Side-chain changes in an antibody Fv modelled against a Croceicoccus lipoyl-binding domain

The target was a lipoyl-binding domain-containing protein from Croceicoccus: MTAVVVPADLWDDGSTAVLGTWLFSDGEQVTEGAIIAEVMRDKASYEIAAPASGTLRTHVAEDDEIALGAAIGTIE

The starting Fv, with its heavy chain (HC) and light chain (LC) each numbered sequentially: VH: EVQLVESGGGLVQPGGSLRLSCAASGFIFEKYVIHWVRQAPGKGLEWVAKIDVDDGETYYADSVKGRFTISADTSKNTAYLQMNSLRAEDTAVYYCSRQKERFISGKLDYWGQGTLVTVSS VL: DIQMTQSPSSLSASVGDRVTITCRASQDIRYYVAWYQQKPGKAPKLLIYSARVRKSGVPSRFSGSRSGTDFTLTISSLQPEDFATYYCQQGTWDTPVTFGQGTKVEIK

Structure prediction before any mutation:
Amino acid sequence: MTAVVVPADLWDDGSTAVLGTWLFSDGEQVTEGAIIAEVMRDKASYEIAAPASGTLRTHVAEDDEIALGAAIGTIE
Amino acid sequence: EVQLVESGGGLVQPGGSLRLSCAASGFIFEKYVIHWVRQAPGKGLEWVAKIDVDDGETYYADSVKGRFTISADTSKNTAYLQMNSLRAEDTAVYYCSRQKERFISGKLDYWGQGTLVTVSS
Amino acid sequence: DIQMTQSPSSLSASVGDRVTITCRASQDIRYYVAWYQQKPGKAPKLLIYSARVRKSGVPSRFSGSRSGTDFTLTISSLQPEDFATYYCQQGTWDTPVTFGQGTKVEIK
């Protein structure tokens, strides 16, 4: 089981963002390196890649506020 | 319930002007980009213009640049399309639609019922 | 300007058929494509966004995919309520938006 984490250094000022889009649904198979989510901060977007291959479990919904370093899901 | 209601359509002669309104309710207006999309009779969808309600930034299709102006009034939760120098090819049903700001893909998740503009002699 | 070339312009199909509609972008637009369904006299309805993500409440027989600049909407088993015109759309929040020309799906 591997956490899907918003990298702590993805932007510089420590501000929060929102979960913009899950490109894969809860329960779908994902491949390591595939773009699985998009997070949004102040009109900028950032892609989140799958850290491993396996079954995606989403822990946050679109529009939920998230912080740098937050776990937004897991790969099982 | 999310609603978008267009109004202001009608018959106008070439060279004339018309202002369309898009009254919004059921969501935080300032959090959205409002689009106008038109459809000529029997034809496909053509995007016209959009406005980011929060910062007032606007974008236009080349076919309407210089003739149409999109605006928004946050005190009335209403977007407007001012159409000047109208031409026969502007005849269409005009829809307004919304896109949540900060979503990169232009997903237009709610649409109004449309208002008909007819430009004819 | 980015062009979206949609094909076919129309097709006839029977209930239960697999239907495939394609759009090709004139340049790389990543996954920023949406698909809409429109029935006569009605406003369009969003089906798919970000190339493959179904809007909530959209039946699972609708799916979207991307291969480079080619985007596909598939209806795996056509139902009577699916006879409509379908449009692809590209655009980001900070760029102009373009629709494909549309595909009318008719009963055979």

All structures and binding effects described here were computed, not measured in a laboratory.

1. HC K100Y + R102Y replaced K100, salt-bridged to target D63, and R102, which paired with target D42 and lay against M40 and K43. The variant was predicted to grip far more loosely than its parent, the starting sequence. It could not be placed reliably; losing positive charge beside acidic residues may have contributed.

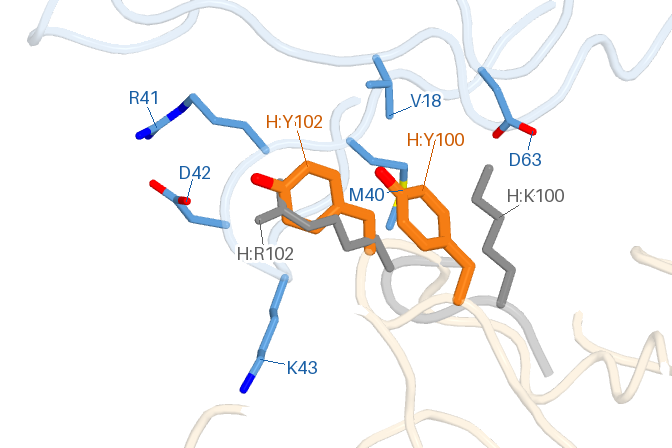
HC K100Y + R102Y near target M40, D42, K43 and D63, with old side chains gray, new ones orange and target residues blue. Throughout, dashed lines are the polar contacts of just the one model drawn; the text goes by what most predictions agree on, which may be fewer bonds.

2. HC I104Y + LC Y31E altered I104, which rested on target E38, M40 and S45, and Y31, which touched target L23 and hydrogen-bonded to E38 and E47. This binder was predicted to stick far worse than the parent. No dependable structure emerged, although glutamate would plausibly be repelled by the target's glutamates.

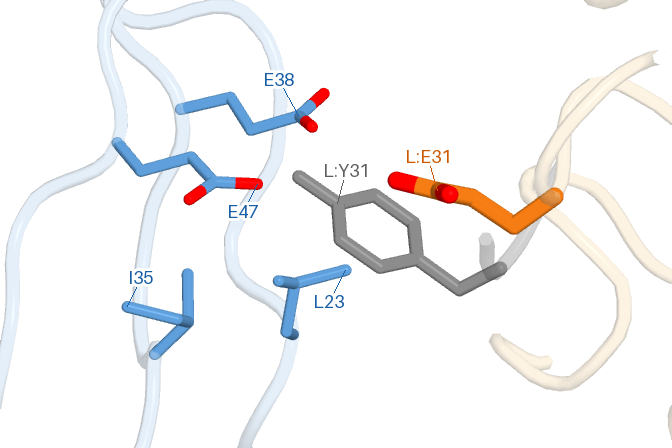
LC Y31E with target L23, E38 and E47.

3. LC W93D exchanged a tryptophan lying against target K43. Predicted binding held about steady, and the parent was retained. The aspartate found no lasting partner and HC R102 lost its bridge to target D42, suggesting that neither original contact was essential.

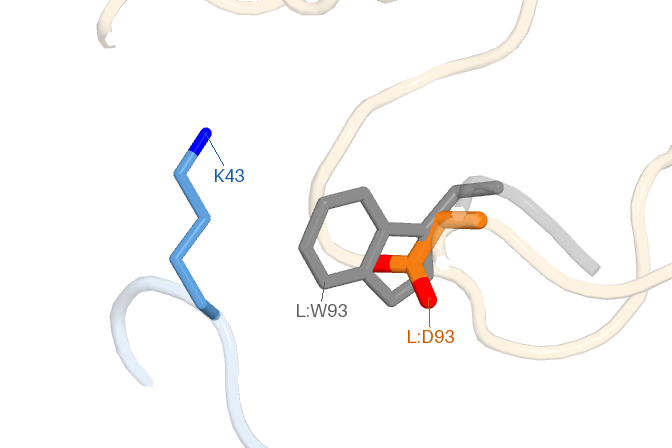
LC W93D with target K43.

4. LC R52G removed a side chain that hydrogen-bonded to the target L23 backbone, leaned on F24 and paired with E28. The modelled grip became far looser, and the binding geometry was uncertain. Glycine can supply neither the reach nor the charge of arginine, which probably anchored this loop.

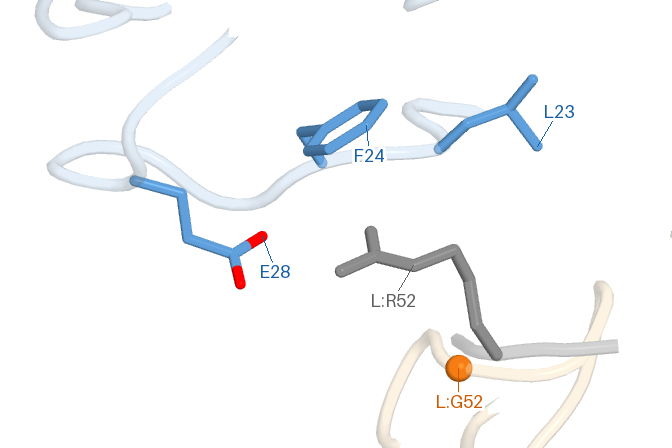
LC R52G with target L23, F24 and E28.

5. HC R102Y alone replaced the arginine contacting target M40, D42 and K43. The binder was predicted to stick better and became the parent sequence. Tyrosine lay against target V18 and M40 and hydrogen-bonded to D63, so a ring may suit this partly nonpolar surface. The result also implicated K100Y, alone or in combination, in the first variant's loss.

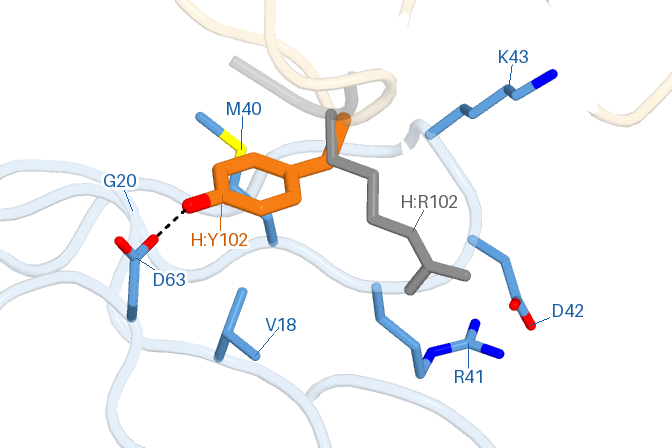
HC R102Y with target V18, M40, D42, K43 and D63.

6. HC D52Q + LC R52H altered the aspartate paired with target K43 and the arginine engaging target L23, F24 and E28. Predicted binding weakened. Glutamine made no persistent contact, histidine kept only the L23 backbone bond, and HC D55 also parted from target K43. New hydrogen bonds from HC Y102 and S105 apparently did not offset the lost charge pairs.

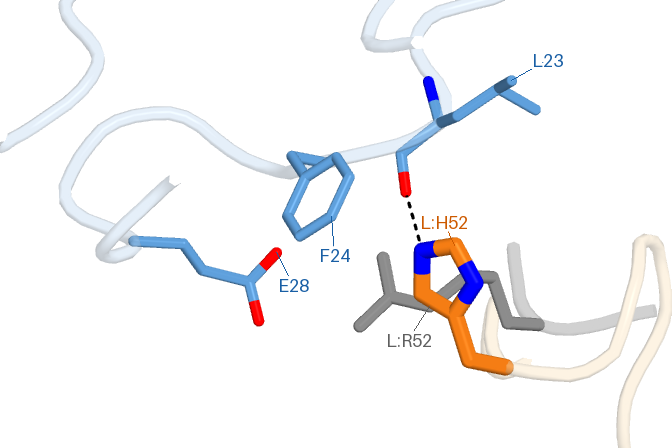
LC R52H with target L23, F24 and E28.

7. HC I104L + LC R52H changed the same arginine along with I104, then resting on target G20 and M40. The variant was expected to grip more loosely than the parent. Leucine lay against target E38, S45 and E47, while histidine again missed F24 and E28. That recurring loss cast suspicion on R52H, without isolating it.

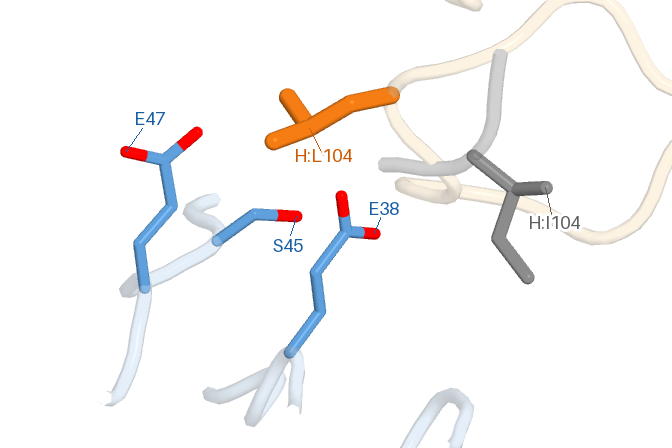
HC I104L with target E38, S45 and E47, the old binder laid onto the new pose.

8. HC E101L + F103R replaced E101, which grazed target K43, and F103, which covered target M40. The binder was predicted to stick about as well as the parent, which was retained. Leucine had no stable partner, but arginine bridged target E62 and D63 and bonded to the G20 backbone. These gains may have been cancelled as HC Y102 left target V18 and D63.

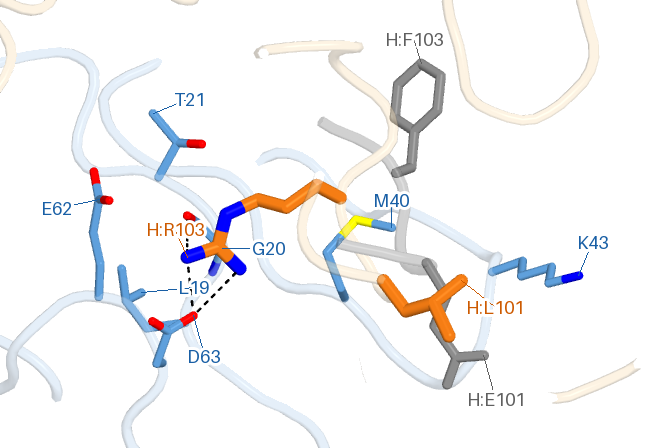
HC E101L + F103R with target G20, M40, K43, E62 and D63.

9. LC S50E + V53I altered S50, lightly touching target T21 and L23, and V53, seated on L23. Computed binding weakened. Both new residues contacted target T21, but the glutamate came close to target E38, and LC R52 left target F24. Repulsion between like charges was a plausible cause.

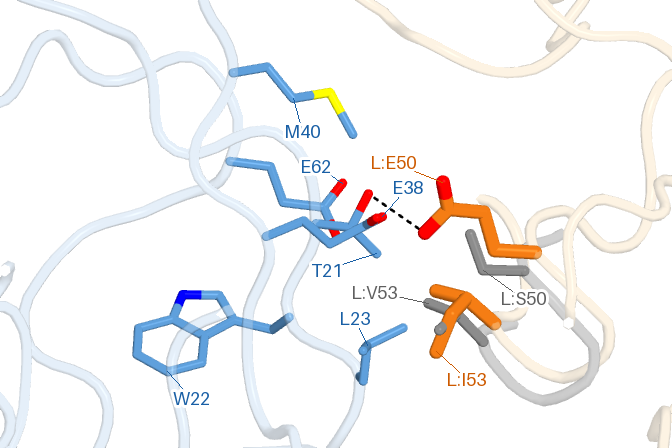
LC S50E + V53I with target T21, L23 and E38.

10. HC K100R + LC Y31R replaced the lysine paired with target D63 and the tyrosine that touched target L23 and hydrogen-bonded to E38 and E47. The predicted grip tightened, and both changes entered the parent sequence. R100 preserved the D63 bridge, while R31 stayed against L23 and formed salt bridges with E38 and E47. Charge pairing probably suited these glutamates better than neutral hydrogen bonding.

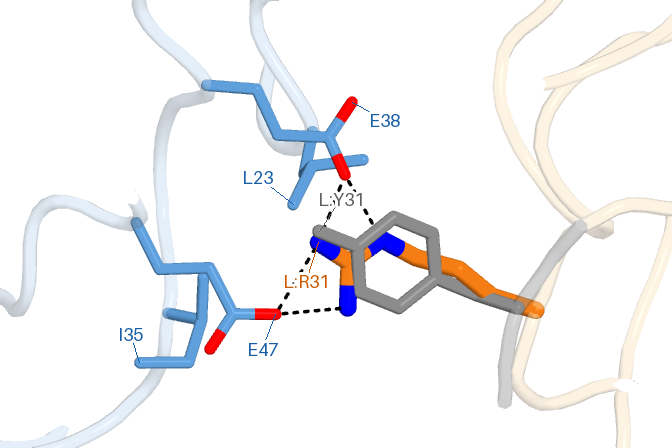
LC Y31R with target L23, E38 and E47.

11. HC I104V + LC V53F shortened the residue on target M40 and S45 and enlarged the one on target L23. This binder was predicted to stick far worse than the parent. Without a trustworthy structure, lost packing at HC 104 could not be distinguished from crowding at LC 53.

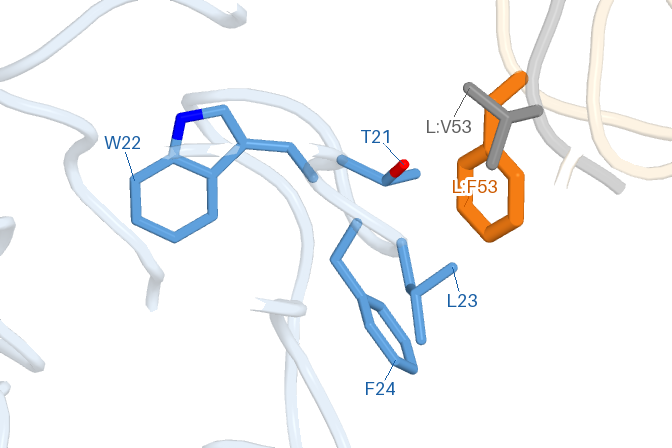
LC V53F with target T21, L23 and F24.

12. LC R31Y + V53N changed the arginine bridging target E38 and E47 and the neighbouring valine on target L23. Predicted binding weakened greatly. Tyrosine touched L23 and hydrogen-bonded to E38, asparagine bonded to the target W22 backbone, and LC Y32 lost its bond to E38. Neutral polar contacts seemed a poor substitute for charge pairing and nonpolar packing.

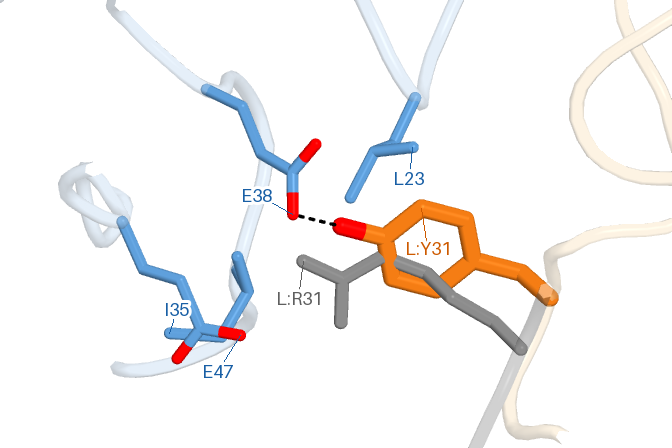
LC R31Y with target L23, E38 and E47.

13. HC D55Y + R100T replaced D55, by then only brushing target K43, and R100, paired with target D63. The variant was expected to grip more loosely than the parent. Tyrosine settled against K43, which also gained a bridge from HC E57, but threonine scarcely reached D63. Losing the D63 bridge was the likelier cost.

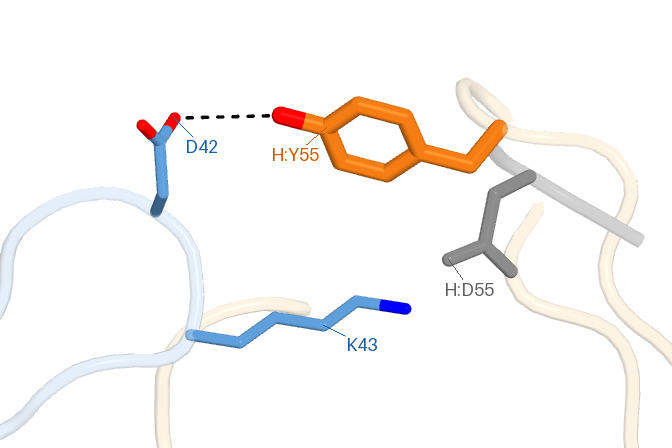
HC D55Y with target D42 and K43.

14. LC R31N + Y32N altered the arginine paired with target E38 and E47 and the tyrosine hydrogen-bonded to E38. The binder was predicted to stick far worse than the parent. N31 merely grazed target L23 and N32 made no lasting contact, presumably because both were too short to reach the glutamates.

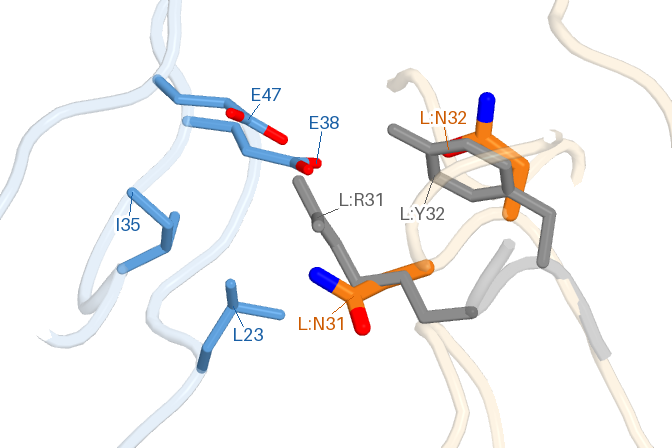
LC R31N + Y32N with target L23, E38 and E47.

15. LC R31V + S50T replaced that same arginine and the serine skimming target T21 and L23. Modelled binding weakened greatly. Threonine rested on L23, but valine lost steady contact with the target, and LC R52 lost its L23 backbone bond. Added packing apparently could not make up for leaving the glutamates without R31.

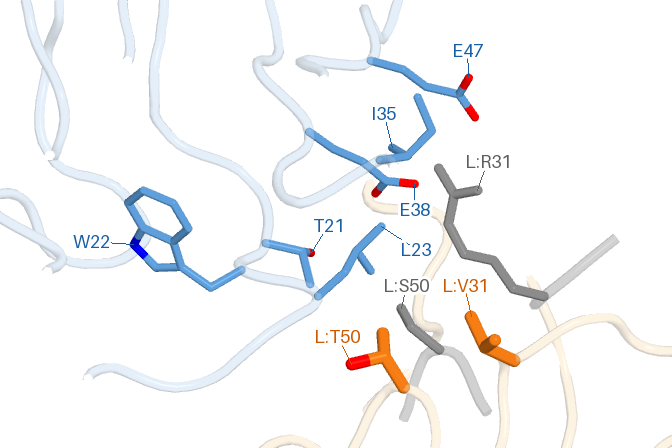
LC R31V + S50T with target T21, L23, E38 and E47.

16. HC I104L + K107R changed the isoleucine on target M40 and S45 and the lysine paired with target E62. The variant was predicted to grip more tightly and became the parent sequence. Leucine retained only S45, whereas arginine kept the E62 bridge and added a hydrogen bond to the target G20 backbone; LC Y49 also met target T21. Arginine's broader hydrogen-bonding group may explain the gain, though neither change was tested alone.

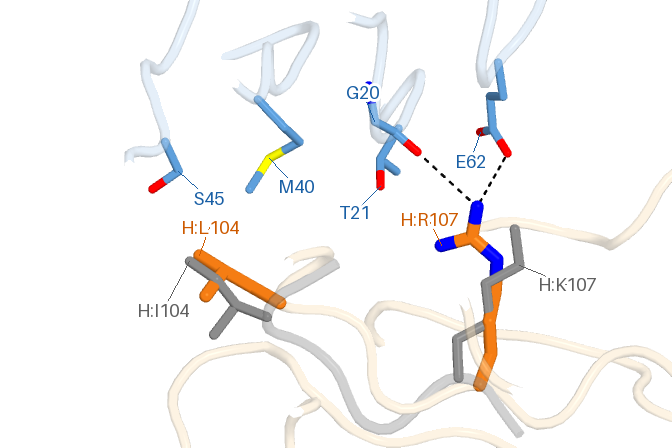
HC I104L + K107R with target G20, M40, S45 and E62.

17. LC R31K + Y49N altered the arginine bridging target E38 and E47 and a framework tyrosine that lay against target T21 and hydrogen-bonded to E62. This binder was predicted to stick far worse than the parent. Its placement was unreliable, leaving open whether lysine fell short despite its charge or the tyrosine ring was missed.

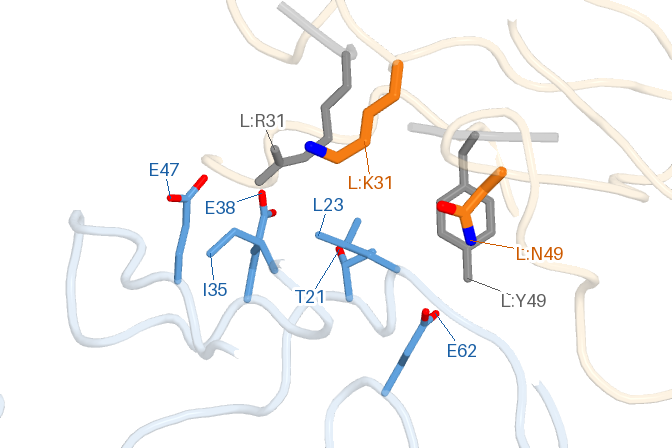
LC R31K + Y49N with target T21, E38, E47 and E62.

18. LC R31Y alone returned the residue contacting target L23, E38 and E47 to its starting identity. Predicted binding weakened greatly. Tyrosine still touched L23 and hydrogen-bonded to both glutamates, although LC Y32 no longer lay against E38. This isolated change supported the inference that the site preferred arginine's charge to neutral bonds with the same partners.

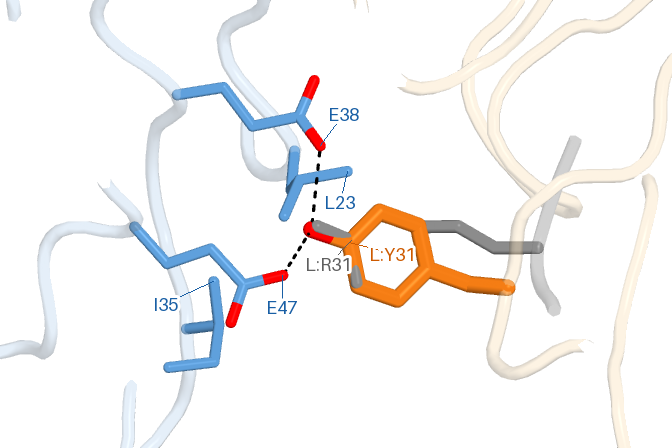
LC R31Y with target L23, E38 and E47.

The best design was variant 16, carrying HC K100R + R102Y + I104L + K107R and LC Y31R. It had a confidently modelled interface and was predicted to bind far better than the starting Fv.

Its sequence was: VH: EVQLVESGGGLVQPGGSLRLSCAASGFIFEKYVIHWVRQAPGKGLEWVAKIDVDDGETYYADSVKGRFTISADTSKNTAYLQMNSLRAEDTAVYYCSRQREYFLSGRLDYWGQGTLVTVSS VL: DIQMTQSPSSLSASVGDRVTITCRASQDIRRYVAWYQQKPGKAPKLLIYSARVRKSGVPSRFSGSRSGTDFTLTISSLQPEDFATYYCQQGTWDTPVTFGQGTKVEIK

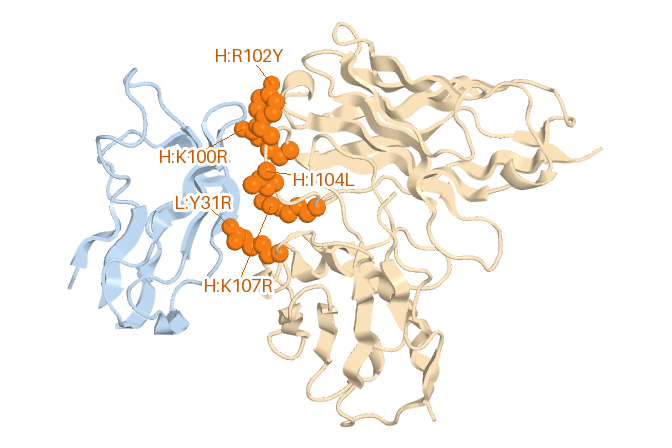
The whole final complex, with the target pale blue, the binder pale orange and side chains differing from the start as orange spheres.

Overall, the predictions favored arginines facing the target's acidic residues. The evidence was clearest at LC 31, paired with target E38 and E47, and LC 52, which joined target E28, F24 and the L23 backbone. Arginines at HC 100 and HC 107, meeting target D63 and E62, were supported only by paired changes. LC R30 also bridged target E47 but was never varied.

Around these charges, the favored design placed aromatic and aliphatic side chains. Tyrosine outperformed arginine at HC 102, finally lying against target D42 and K43, while HC F103 covered target V18, G20, M40 and D63, and HC L104 met target S45. LC Y32, Y49 and V53 contacted target E38, E62 and L23, respectively, and every variant altering them fared worse, though always alongside another change. LC 93 and the pair HC 101 and 103 tolerated the replacements tried. The predictions argued against acidic side chains near target E38, against short or neutral residues at LC 31, LC 52 and HC 100, and against trading the salt bridges at those positions for extra packing or neutral hydrogen bonds.